Q: An arginine stands beside a hydrophobic patch at this site on IbpA, an HSP20-family molecular chaperone from Candidatus Kryptonia. How does a 91-residue minibinder meet it?

The target sequence is: MLKDKAITKKSFTTYITPPADLYETKDSYMIFLDMPGVSRDDLNVKVVDNRLIVQGKFEITKPKDSEVLFSELEKGEYRREFILSGDIDRNKIEAKLVNGVLTLTLAKREESKEIEIKIN

The starting binder is: QRLTPEEAVAAALAVVPDDDSPKSRRLRRQVHALGEFLEEGSDADEARRLFFETAPFIFDLDDPDDRAVLDKMDELIREVFGSDAPGFLRQ

A: The binder's Asp60 forms a salt bridge with that arginine, the target's Arg80. Binder residues 57 to 61 pair backbone to backbone with the target's Glu81, Ile83 and Ser85, while the binder's Ile58 rests on the patch. Every structure and binding effect here is computed by a predictive model, not measured.

Q: What does aspartate in place of the binder's Arg90 do?

A: It is predicted to leave stability about the same. Neither residue holds a steady target contact from this loop, though the binder's Arg26 loses touch with the target's Leu22. The starting design remains the incumbent, the best so far, on which each variant is built.

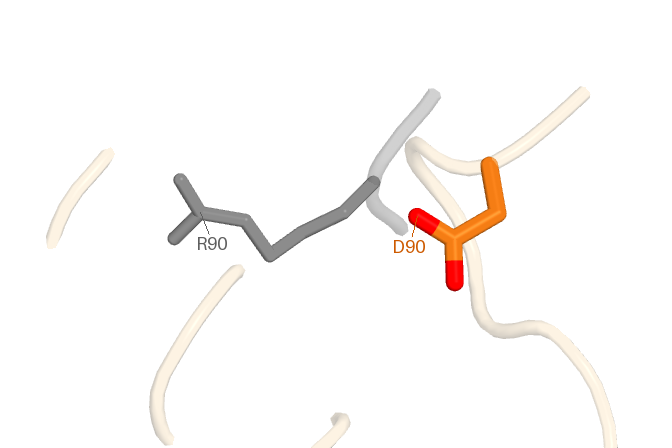
Aspartate (orange) in place of Arg90 (gray), with target residues, otherwise blue, too distant to appear. Dashes in these pictures mark polar contacts in a single prediction; the text goes by what most predictions agree on, which may be fewer bonds.

Q: And leucine in place of Glu53?

A: That is predicted to destabilize the complex greatly. Glu53, in the third helix, only grazes the target's Gly86 and Asp87, yet with leucine the binder cannot be placed reliably. Such light contacts do not explain the loss.

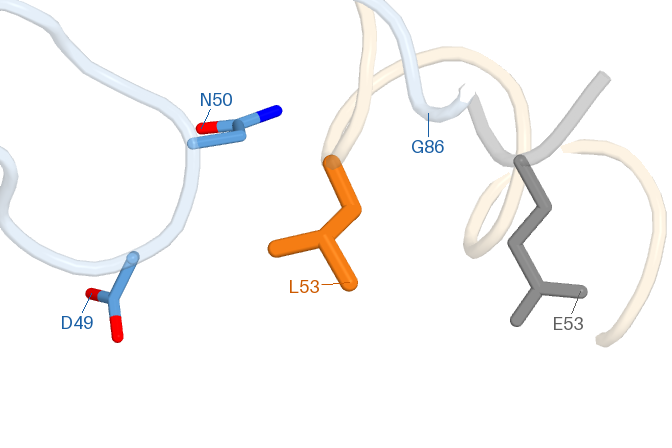
Leucine in place of Glu53, overlaid on the earlier pose beside the target's Asp49, Asn50 and Gly86.

Q: What about valine in place of Leu61, with alanine in place of Arg78?

A: The pair is predicted to stabilize the complex, and both are carried forward. Valine, just past the binder's strand, keeps leucine's contacts with the target's Glu81 and Ile83 and adds its Phe82. The binder's Phe57 also gains the target's Leu84. Valine's preference for an extended backbone may help, but the credit cannot be divided, even though position 78, in the fourth helix, has no lasting contact either way.

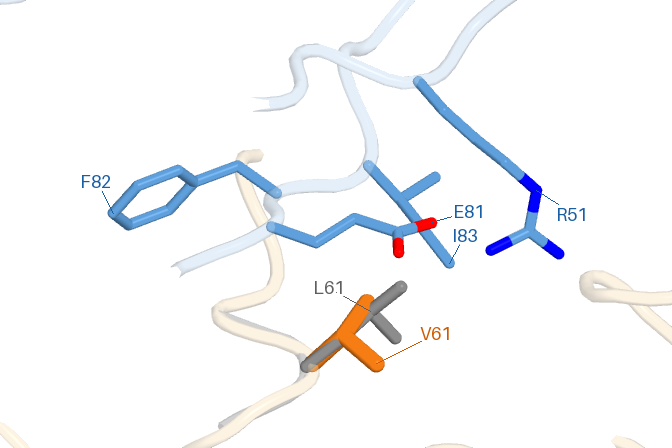
Valine in place of Leu61, with the target's Arg51, Glu81, Phe82 and Ile83.

Q: Isoleucine in place of Arg26, plus glutamine in place of Asp63?

A: Strong destabilization is predicted. Position 26, in the second helix, lets go of the target's Leu22, and the binder's Phe57 loses its packing against target residues 83 to 85. Loop position 63 skims the target's Arg80 before and after. This variant alone cannot separate the two effects.

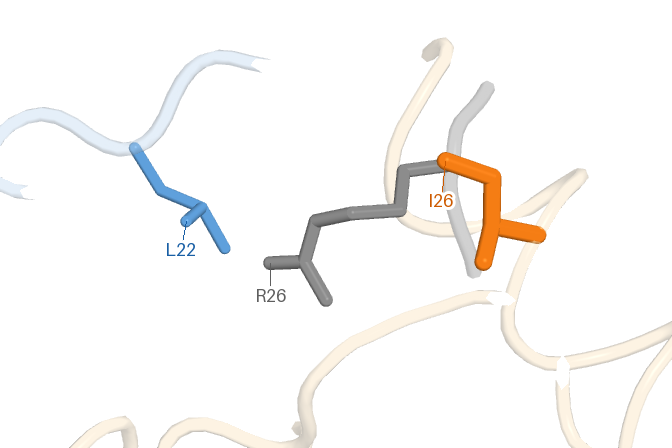
Isoleucine in place of Arg26, with the target's Leu22.

Q: How does glutamate in place of Asp60 fare?

A: It is predicted to destabilize the complex severely. From the binder's strand, aspartate bridges to the target's Arg80 and lies against its Phe82; glutamate yields no trustworthy binding arrangement. Since the charge is unchanged, length probably matters.

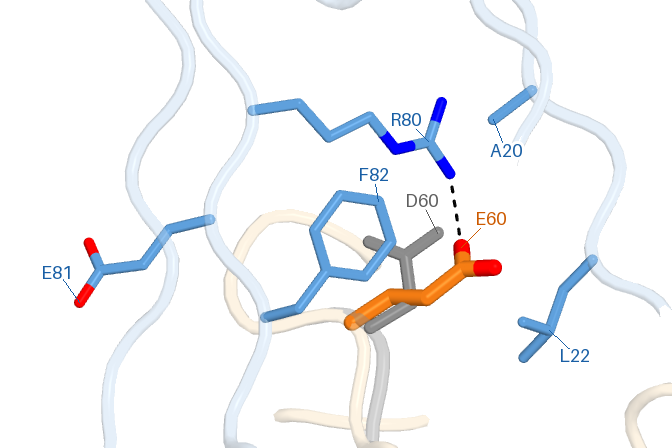
Glutamate in place of Asp60, near the target's Arg80, Glu81 and Phe82.

Q: Tyrosine in place of Phe51?

A: This mutation is predicted to stabilize the complex and joins the incumbent. Neither ring, in the third helix, steadily touches the target, but the binder's Ala55 regains a backbone hydrogen bond to the target's Ser85. The benefit may be indirect, through positioning of the following loop.

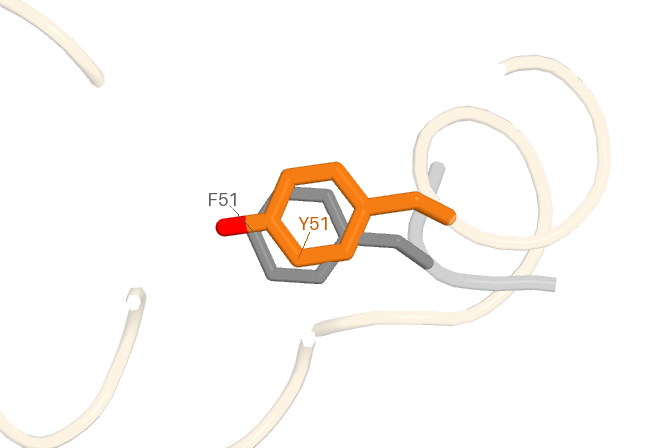
Tyrosine in place of Phe51, with no target residue near enough to draw.

Q: Glycine in place of Ala55?

A: It is predicted to destabilize the complex. The loop keeps its hydrogen bond to the target's Ser85, but the binder's Phe57 slips off the target's Leu84. Glycine may leave the loop too flexible.

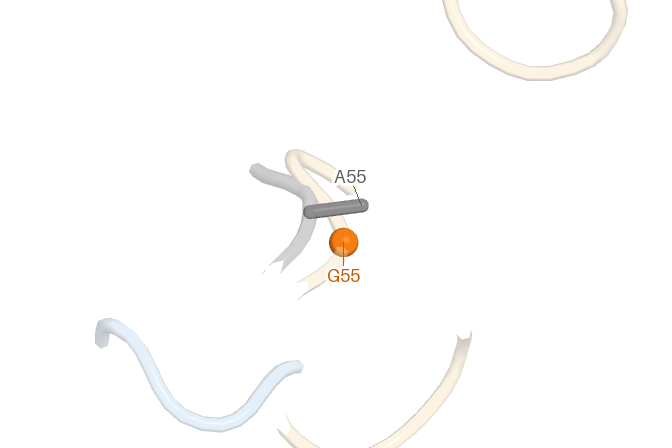
Glycine in place of Ala55, with no target residue in drawing range.

Q: What follows from serine in place of Ile58?

A: A large predicted destabilization. Isoleucine reaches from the strand to the target's Leu22, Tyr29, Phe82 and Leu84, whereas the serine variant finds no dependable fit. A small polar side chain presumably cannot cover this oily patch.

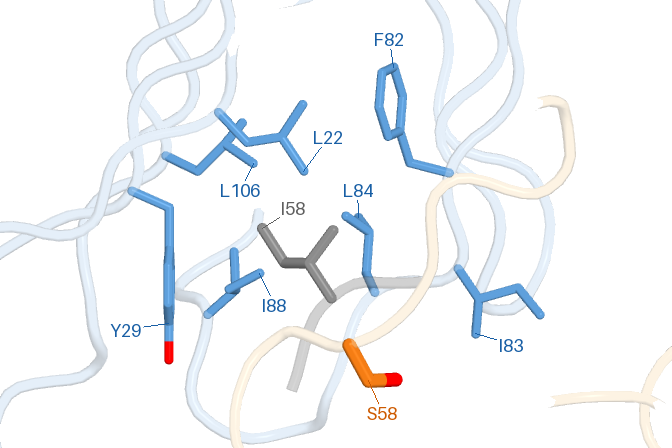
Serine in place of Ile58, among the target's Leu22, Tyr29, Phe82 and Leu84.

Q: And leucine in place of Phe59?

A: That is predicted to destabilize the complex sharply. This strand position keeps its backbone pairing with the target's Ile83, but the binder's Phe57 loses the target's Leu84. The aromatic ring may support the local structure in a way leucine cannot.

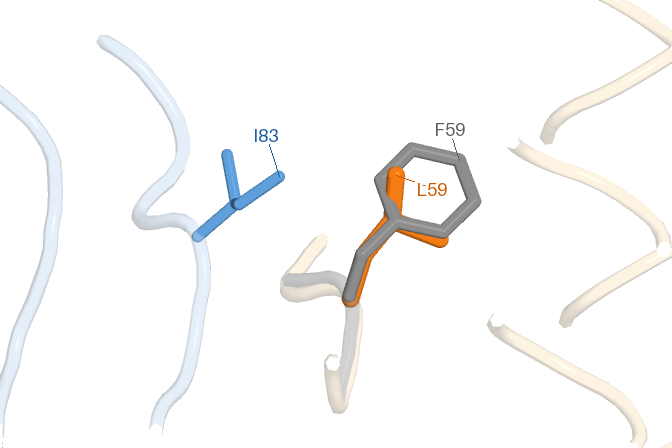
Leucine in place of Phe59, with the target's Ile83.

Q: What about isoleucine in place of Arg26 by itself?

A: Alone, it is predicted to destabilize the complex greatly. Its contact with the target's Leu22 disappears, as do the salt bridge from the binder's Arg29 to the target's Glu24 and some packing by the binder's Phe57. The Leu22 contact also vanishes in the Arg90 variant without cost, so the wider disturbance is the likelier cause.

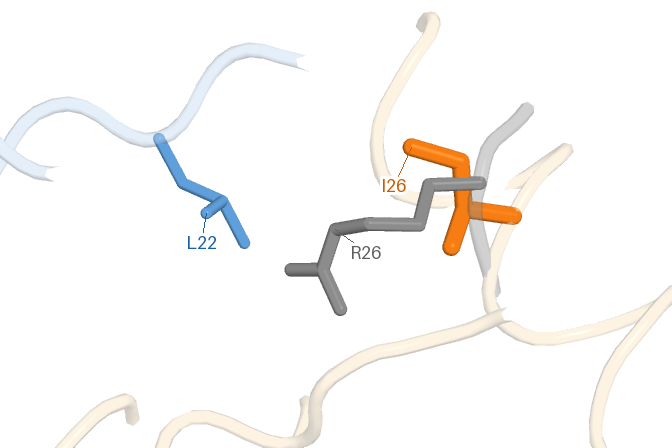
Isoleucine in place of Arg26, beside the target's Leu22.

Q: Tyrosine in place of Phe59?

A: It is predicted to stabilize the complex, giving a new incumbent. The backbone bond to the target's Ile83 persists, and no new contact explains the gain. Together with the leucine result, this suggests a preference for an aromatic ring.

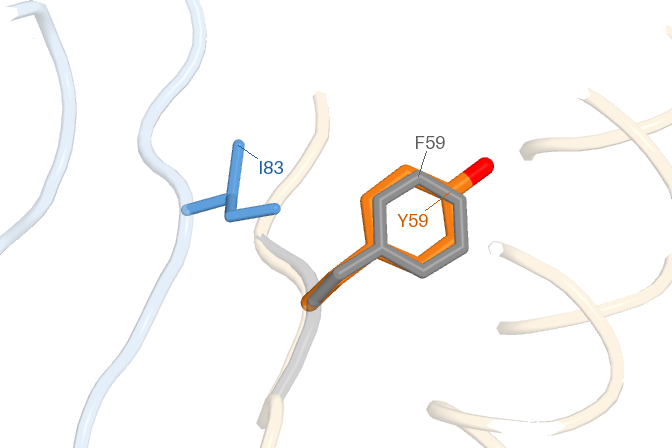
Tyrosine in place of Phe59, with the target's Ile83.

Q: Glutamine in place of Ala55?

A: The prediction is a much less stable complex. The bond to the target's Ser85 survives, and the binder's Pro56 gains one to the target's Tyr29. However, the binder's Arg26, Arg29 and Phe52 lose the target's Leu22, Glu24 and Asn50, respectively. The longer side chain may shift how the binder sits.

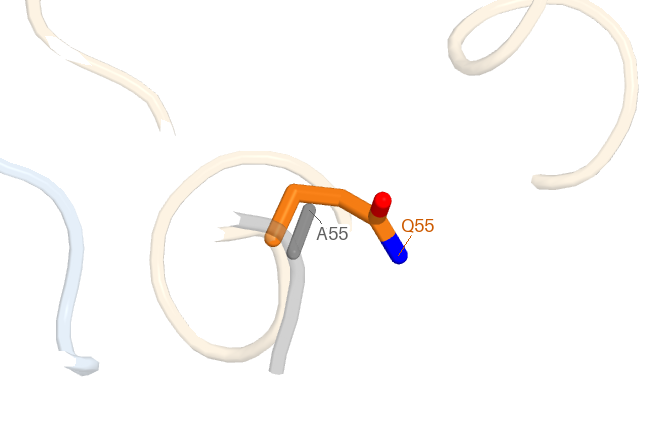
Glutamine in place of Ala55, with no target residue close enough to show.

Q: Histidine in place of Arg29, together with asparagine in place of Asp60?

A: They are predicted to destabilize the complex heavily. The original residues, in the second helix and the strand, form salt bridges with the target's Glu24 and Arg80; the variant's placement is uncertain. Lost charge pairing is a plausible cause, though neither mutation is isolated.

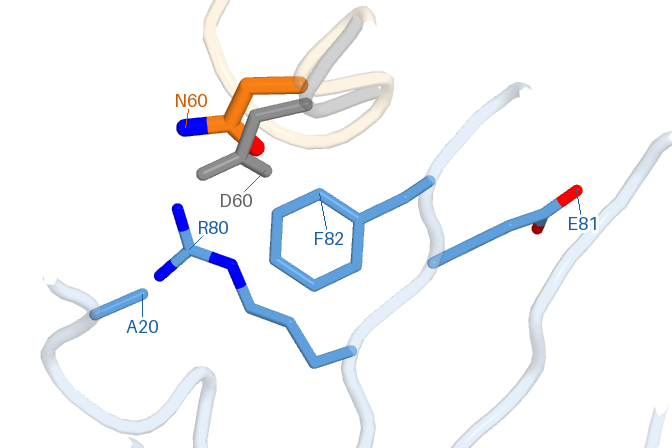
Asparagine in place of Asp60, with the target's Ala20, Arg80, Glu81 and Phe82.

Q: Arginine in place of Pro56, with tyrosine in place of Gln91?

A: This variant is predicted to destabilize the complex greatly. Proline only brushes the target, while arginine bridges to the target's Glu24 and Asp87 but approaches its positive Lys108. At the binder's end, position 91 trades packing against the target's Arg51 for a backbone hydrogen bond. The binder's Arg26 and Phe57 lose packing. Repulsion or a looser loop may outweigh the new bridges.

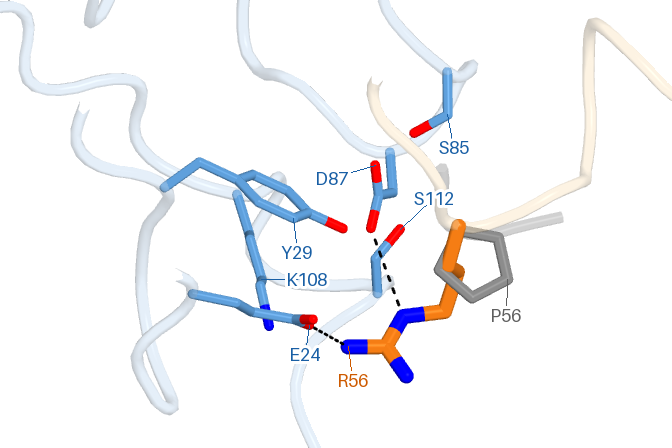
Arginine in place of Pro56, near the target's Glu24, Asp87 and Lys108.

Q: Tyrosine in place of Asp60?

A: It is predicted to destabilize the complex strongly. Tyrosine spreads over the target's Ala20, Leu22, Arg80 and Phe82 and hydrogen-bonds to that leucine's backbone, but the salt bridge goes, and the binder's Arg26 and Phe52 lose packing. Broader contact apparently cannot replace a short acidic side chain.

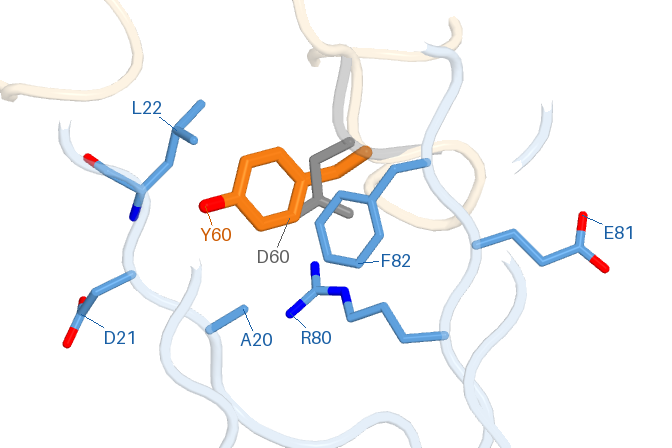
Tyrosine in place of Asp60, near the target's Ala20, Leu22, Arg80 and Phe82.

Q: Tyrosine in place of Asp62, plus glutamate in place of Leu89?

A: These loop mutations are predicted to destabilize the complex. Aspartate touches the target's Arg80 and hydrogen-bonds to the backbone of its Glu81. Tyrosine loses that bond while covering the target's Thr17 and residues 79 to 81. Position 89 swaps a glancing contact with the target's Ile83 for a salt bridge to its Arg51. The lost bond may matter, but either mutation could be responsible.

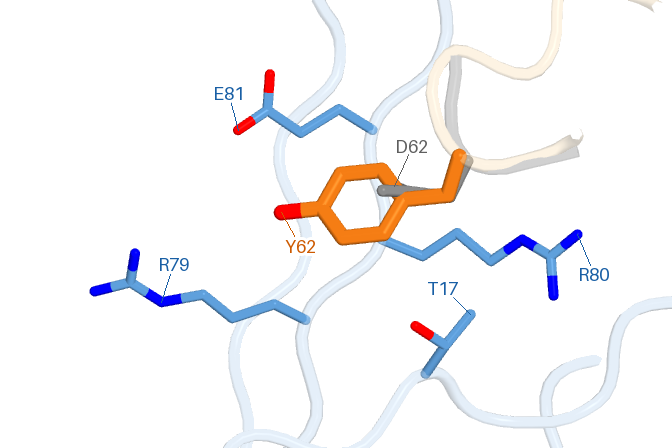
Tyrosine in place of Asp62, with the target's Thr17, Arg79, Arg80 and Glu81.

Q: Leucine in place of Ala55, with asparagine in place of Asp63?

A: A large destabilization is predicted. Position 55 loses its hydrogen bond to the target's Ser85 and merely skirts that loop, while position 63 still hardly meets the target's Arg80. Excess bulk at 55 would fit the glutamine result, though asparagine may contribute.

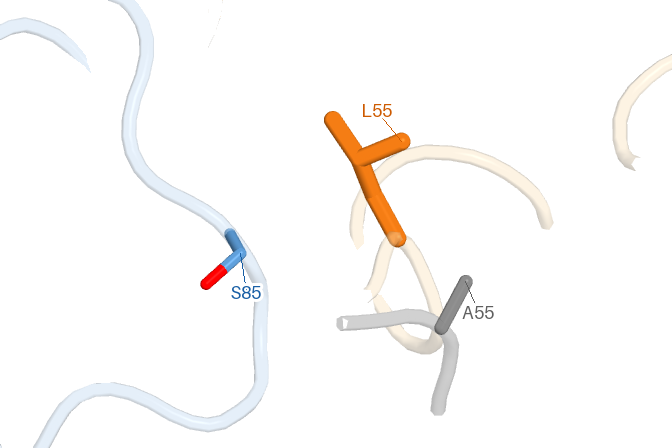
Leucine in place of Ala55, with the target's Ser85.

Q: Which design comes out best overall?

A: The one carrying Tyr51, Tyr59, Val61 and Ala78. It is predicted to form a far more stable complex than the starting binder, with a confidently modelled interface.

Its sequence is: QRLTPEEAVAAALAVVPDDDSPKSRRLRRQVHALGEFLEEGSDADEARRLYFETAPFIYDVDDPDDRAVLDKMDELIAEVFGSDAPGFLRQ

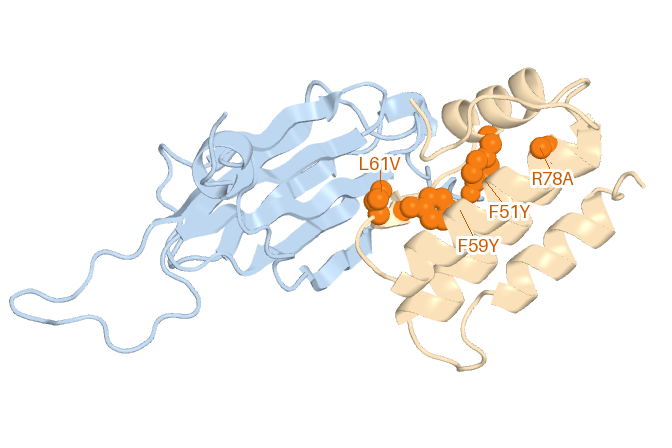
The final complex, with the target pale blue, the binder pale orange and side chains that differ from the start as orange spheres.

Q: So what does this target want from a binder?

A: The predictions favor backbone pairing along target residues 81 to 85, with hydrophobic isoleucine at binder position 58 covering the patch and short, acidic aspartate at 60 meeting the target's Arg80. Elsewhere on the binder, they favor tyrosine at 51 and 59, alanine at 55, and Val61 together with Ala78. They also favor keeping Arg26 and Glu53 and, on the weaker evidence of paired mutations, Arg29, Pro56 and Asp62. They disfavor a small polar residue at 58, losing the ring at 59, glycine or bulk at 55, and a larger side chain at 60, even one that touches more of the target.